Designing a minibinder against an IS4 family transposase

The starting design is a 66-residue minibinder that lays two helices against a largely helical surface of an IS4 family transposase from Paraburkholderia.

Target: MFWLTMISRCAPQAPAEAAFTPTEIELLERIVPDLPLTAQAPPLLRNLIKVARLGGYLGRASDAPPGNTVVWRGMRRLTDIQLGYELALNRSG

Starting design: DEEEEEAKNSIKVIIYVINFMRKADRKGYDDEEVAKLAQELFEALAMKNPDEIEKAIEKFDKMIED

In silico complex, binder last:
Amino acid sequence: MFWLTMISRCAPQAPAEAAFTPTEIELLERIVPDLPLTAQAPPLLRNLIKVARLGGYLGRASDAPPGNTVVWRGMRRLTDIQLGYELALNRSG
Amino acid sequence: DEEEEEAKNSIKVIIYVINFMRKADRKGYDDEEVAKLAQELFEALAMKNPDEIEKAIEKFDKMIED
Repeated sequence: MFWLTMISRCAPQAPAEAAFTPTEIELLERIVPDLPLTAQAPPLLRNLIKVARLGGYLGRASDAPPGNTVVWRGMRRLTDIQLGYELALNRSG
Repeated sequence: DEEEEEAKNSIKVIIYVINFMRKADRKGYDDEEVAKLAQELFEALAMKNPDEIEKAIEKFDKMIED
């Protein structure tokens, strides 16, 4: 809950790069399709929602905003995915 | 303005929590430990006290250094 409220009220225009690396942003774009409700969201919020969705957040119109647990689980999954991506790049280079 | 200052602090906290989560995955922390520390950071921000925010950041730094 706190994540969306804080960003929406306090930093609605924050760029995704404030909190996420370019590689993380690219991976989220490739792995997590936008939902209609959030496709127009500012960049940081849009990517944070994608992280939460990796962690199990459904994003239905009736759902509460994502909490710490789903964001944490999403970050764990994203970190594992990035490791595999980087290993694949090293093998090809 | 208090609202603008809260916004700047909120972004700093969000950035720190995300960085902590990246590092915590490699250290095998429990979901409950991570969620609790994130909540403590958000609660410190709600108190509007820079000293409390710095104390919370030190907890993260100490956990990361484990």

The binder's first helix runs past target W3, C10, A19 and M75, while its second meets target N68 and W72. Every structure here is modeled, so each effect on binding is a prediction. All replacements are in the binder, made on the current lead, which is initially the starting design.

Q: What does I15F+A38H do?

A: The design is inferior by the score. In the first helix, I15 rests on target A18 and A19; in the second, A38 rests on target N68. Larger rings may crowd these spots, but no reliable pose emerges to confirm that.

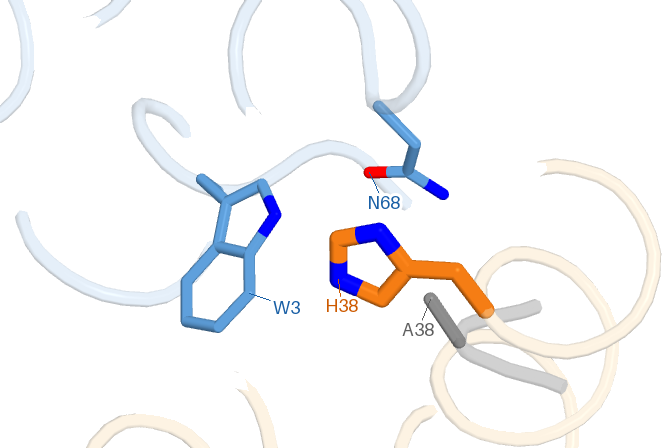
A38H near target W3 and N68, with the old side chain gray, the new one orange and target residues blue. Each close-up shows one of several predicted models, with close polar atoms joined by dashes; some don't hold up in repeat predictions, and the text doesn't count them.

Q: How does I14L+A35S compare?

A: It is about level by the score, so the lead stays. L14 keeps isoleucine's contacts with target W3 and I7 and adds M6 and L44. Position 35, which only grazed the target, gains a backbone hydrogen bond to target N68. These additions bring no clear net benefit.

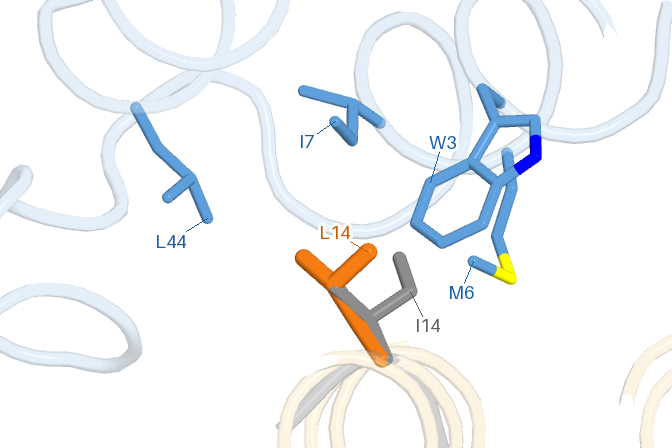
I14L among target W3, M6, I7 and L44.

Q: What about R22Y+D31N?

A: Binding is less likely, by the model, and the pose is uncertain. In the lead, R22 forms a salt bridge with target E24, and D31 does so with target R73 and R76. Neutral side chains cannot make these pairings, a plausible cost.

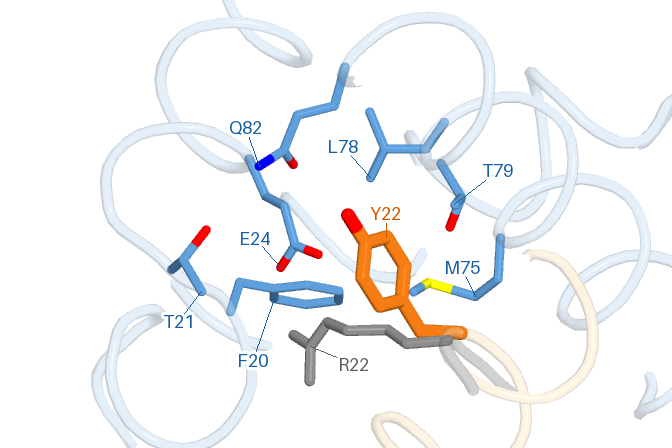
R22Y, overlaid on the earlier pose, near target E24, M75 and T79.

Q: And A24L+D31Q?

A: This design is inferior by the score, with no dependable pose. Both original residues touch target W72. Leucine may be too bulky there, and glutamine lacks the charge that suits the neighboring target arginines.

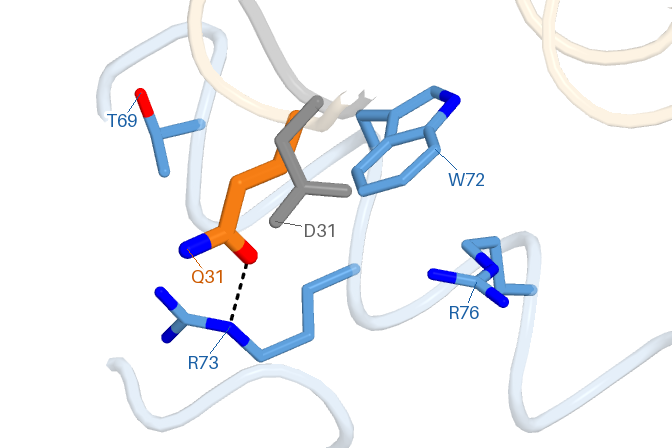
D31Q beside target W72, R73 and R76.

Q: What comes of R22E+F42Y?

A: By the model, it is far less likely to bind. Glutamate could repel target E24, and tyrosine adds a hydroxyl where F42 meets target F2, W3 and N68. Without a trustworthy pose, either explanation is conjecture.

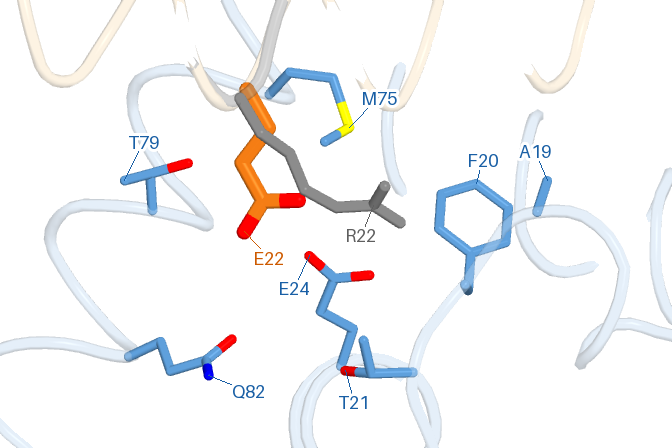
R22E, overlaid on the earlier pose, near target A19, E24 and M75.

Q: How does I14E+L45Y fare?

A: It is far inferior by the score and has no settled pose. I14 lies against target W3 and I7, an oily setting where burying a charge is probably costly. Tyrosine also adds bulk where L45 touches target M6.

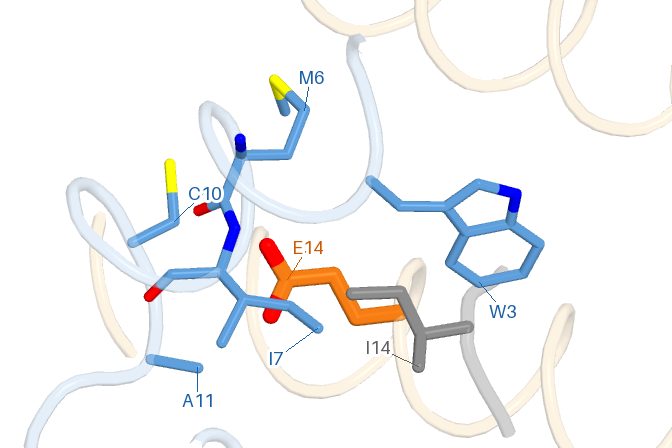
I14E near target W3, M6 and I7.

Q: What happens with V34G+F42Q?

A: The design is superior by the score and becomes the current lead. G34 gives up most of valine's contact with target W72. Q42 still touches target F2, leaves W3 and hydrogen-bonds to N68, whose amide suits a polar partner. Binder V13 also gains target F2 and M6, suggesting a small shift in seating.

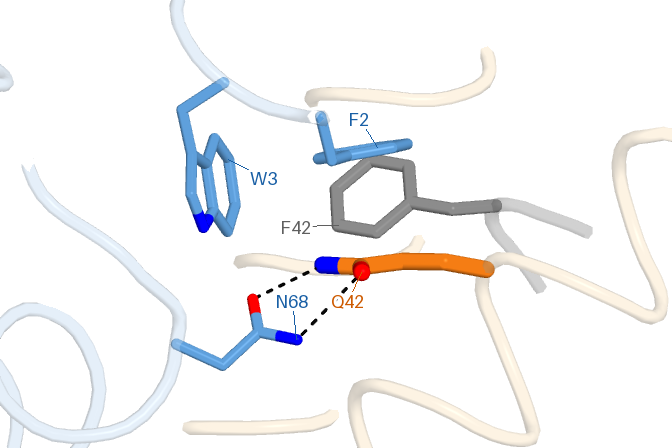
F42Q with target F2, W3 and N68.

Q: What does I18L+D25L bring?

A: It is more likely to bind, by the model, and both replacements carry forward. L18 keeps target W3 and F20 but loses M75. L25 gives up a salt bridge with target R76 and lies against W72, M75 and R76. Adding nonpolar contact while removing a negative charge near target D80 may outweigh that loss.

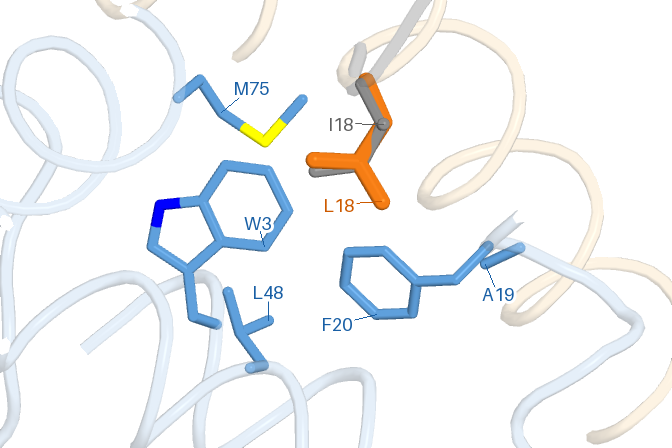
I18L among target W3, F20 and M75.

Q: How about S10D+L25F?

A: By the score, it is inferior to the current lead. In the first helix, D10 trades target C10 for M6 and a salt bridge with R9. F25 keeps leucine's partners and adds target T79. These apparent gains leave the decline unexplained.

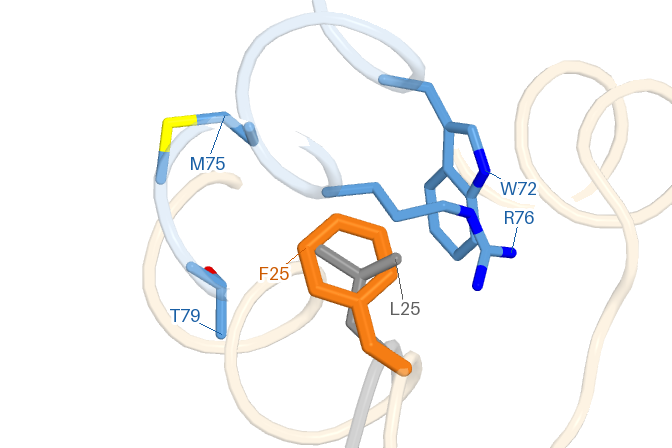
L25F against target W72, M75, R76 and T79.

Q: Where does I14F+D31W land?

A: It is far less likely to bind, by the model. F14 leaves target M6 and reaches W3, A19 and L48. W31 still touches target W72 but loses the hydrogen bond to it and both arginine salt bridges. Extra bulk seems a poor exchange for those polar links.

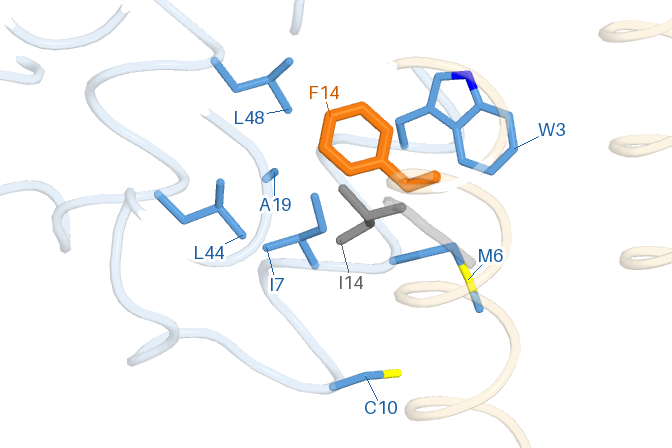
I14F among target W3, I7, A19 and L48.

Q: What is the effect of R22Y+L25E?

A: The result is inferior by the score. Y22 touches target T79 but forfeits arginine's links to A19, E24 and M75. E25 forms a salt bridge with target R76 yet loses M75, and the new bridge apparently cannot cover the combined losses.

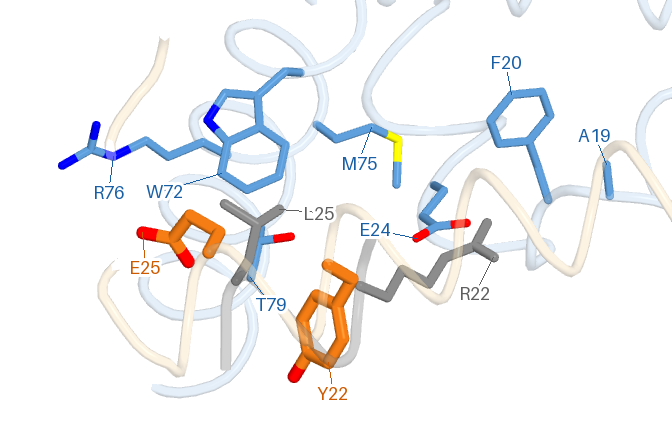
R22Y+L25E near target E24, W72, M75, R76 and T79.

Q: And E32K+A38I?

A: Binding is more likely, by the model, making this the current lead. Position 32 has no lasting target contact before or after. I38 reaches target W72 as well as N68, plausibly filling space that alanine leaves open, though the pairing prevents assigning credit.

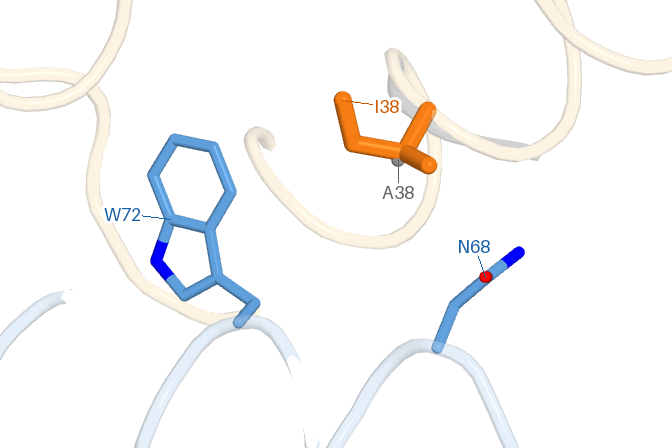
A38I beside target N68 and W72.

Q: What follows from I11L+D31G?

A: The design is far inferior by the score. L11 touches target C10 and A18 just as isoleucine does. G31 loses aspartate's hold on target W72, R73 and R76, making it the likelier cause.

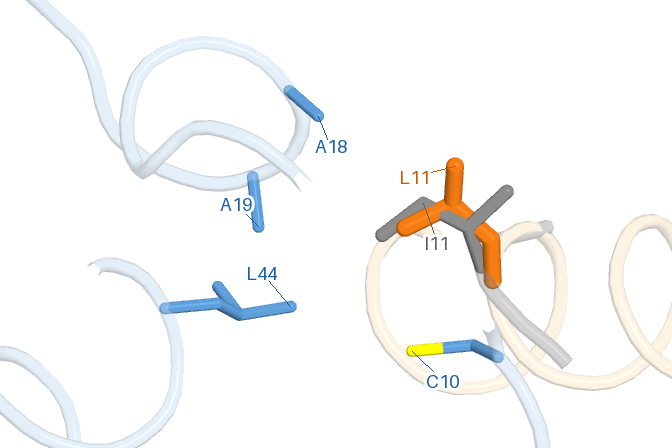
I11L near target C10, A18 and A19.

Q: How does L25E+I38F turn out?

A: The model rates it far less likely to bind. E25 loses target W72 and M75 and sits near the like charge of D80. F38 leaves target W72 for M1, W3 and V71, keeping N68. Repulsion and poorer coverage of that tryptophan may both contribute.

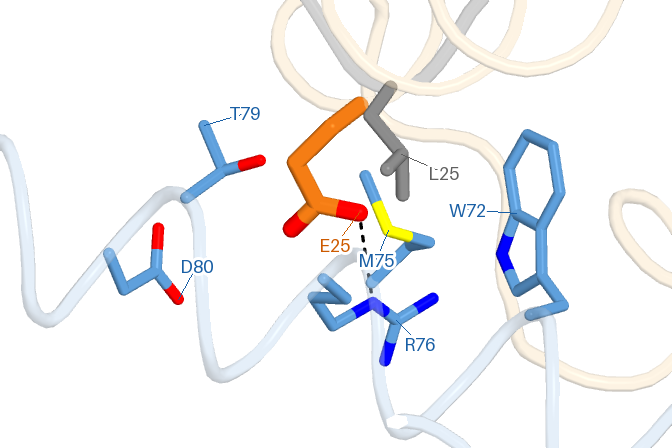
L25E near target W72, M75, R76 and D80.

Q: What about I11L+A35V?

A: It is superior by the score and takes over as the current lead. L11 again keeps the same partners. V35 settles against target N68, T69 and W72, which alanine only brushes, so a snugger second helix is a reasonable explanation.

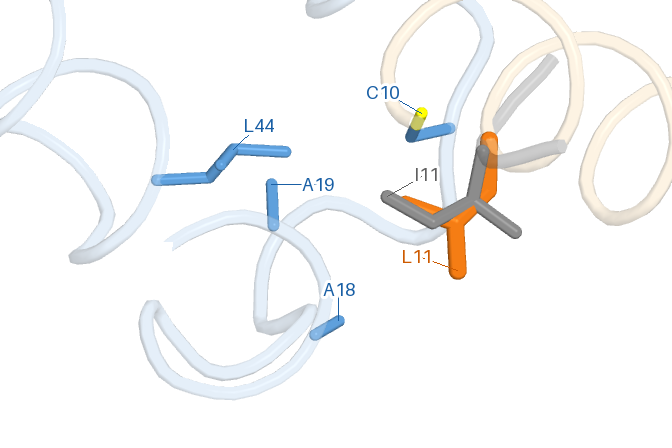
I11L beside target C10, A18 and L44.

Q: What does L18I+Q39D do?

A: It is less likely to bind, by the model. I18 retains target W3 and F20, while D39 hydrogen-bonds to target N68, which Q39 by now hardly reaches. The contacts do not account for the drop.

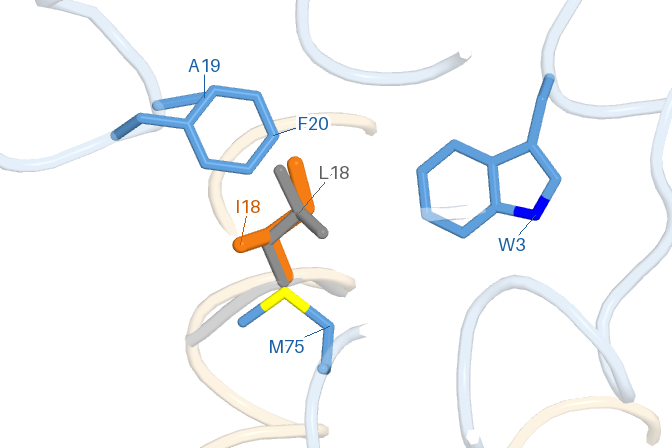
L18I among target W3, F20 and M75.

Q: How does E6A+R22M compare?

A: By the score, it is inferior. In the first helix, A6 loses the salt bridge with target R9. M22 touches target M75 and T79 but loses the E24 bridge and the hydrogen bond to A19's backbone. Nonpolar contact seems not to compensate.

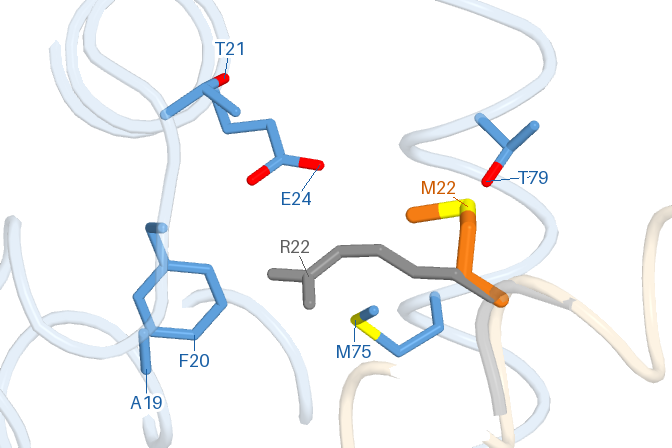
R22M near target A19, E24, M75 and T79.

The best design overall carries I11L+I18L+D25L+E32K+V34G+A35V+A38I+F42Q. It is far superior to the start by the score, and its interface is predicted with confidence.

Final design: DEEEEEAKNSLKVIIYVLNFMRKALRKGYDDKEGVKLIQELQEALAMKNPDEIEKAIEKFDKMIED

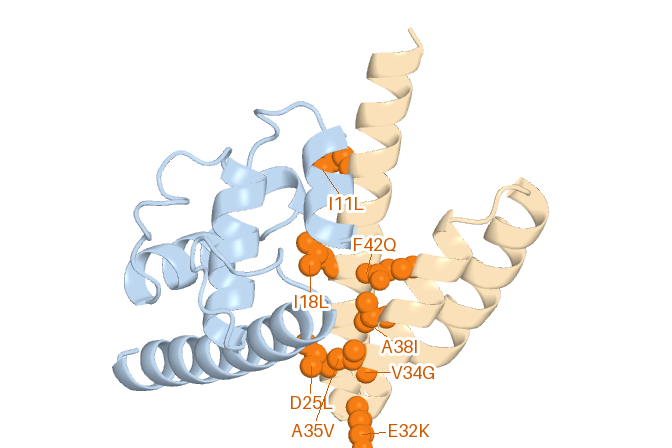
The final complex, with the target pale blue, the binder pale orange and side chains that differ from the start as orange spheres.

Q: What does this target want from a binder?

A: The predictions favor a nonpolar core flanked by matched charges, although replacements come in pairs, so individual preferences are inferred. Binder L11, V13, I14, I15, V17, L18 and M21 cover the patch around target F2, W3, M6, C10, A18 and F20. Medium aliphatic side chains at binder positions 25, 35 and 38 surround target W72, and glutamine at 42 suits target N68.

The model also favors keeping binder R22 opposite target E24 and binder D31 opposite target R73 and R76, since every design that replaces either fares worse. It argues against acidic residues at binder positions 14 and 25, and against aromatic rings at 14, 15, 25 or 38, even where a ring reaches more of the target.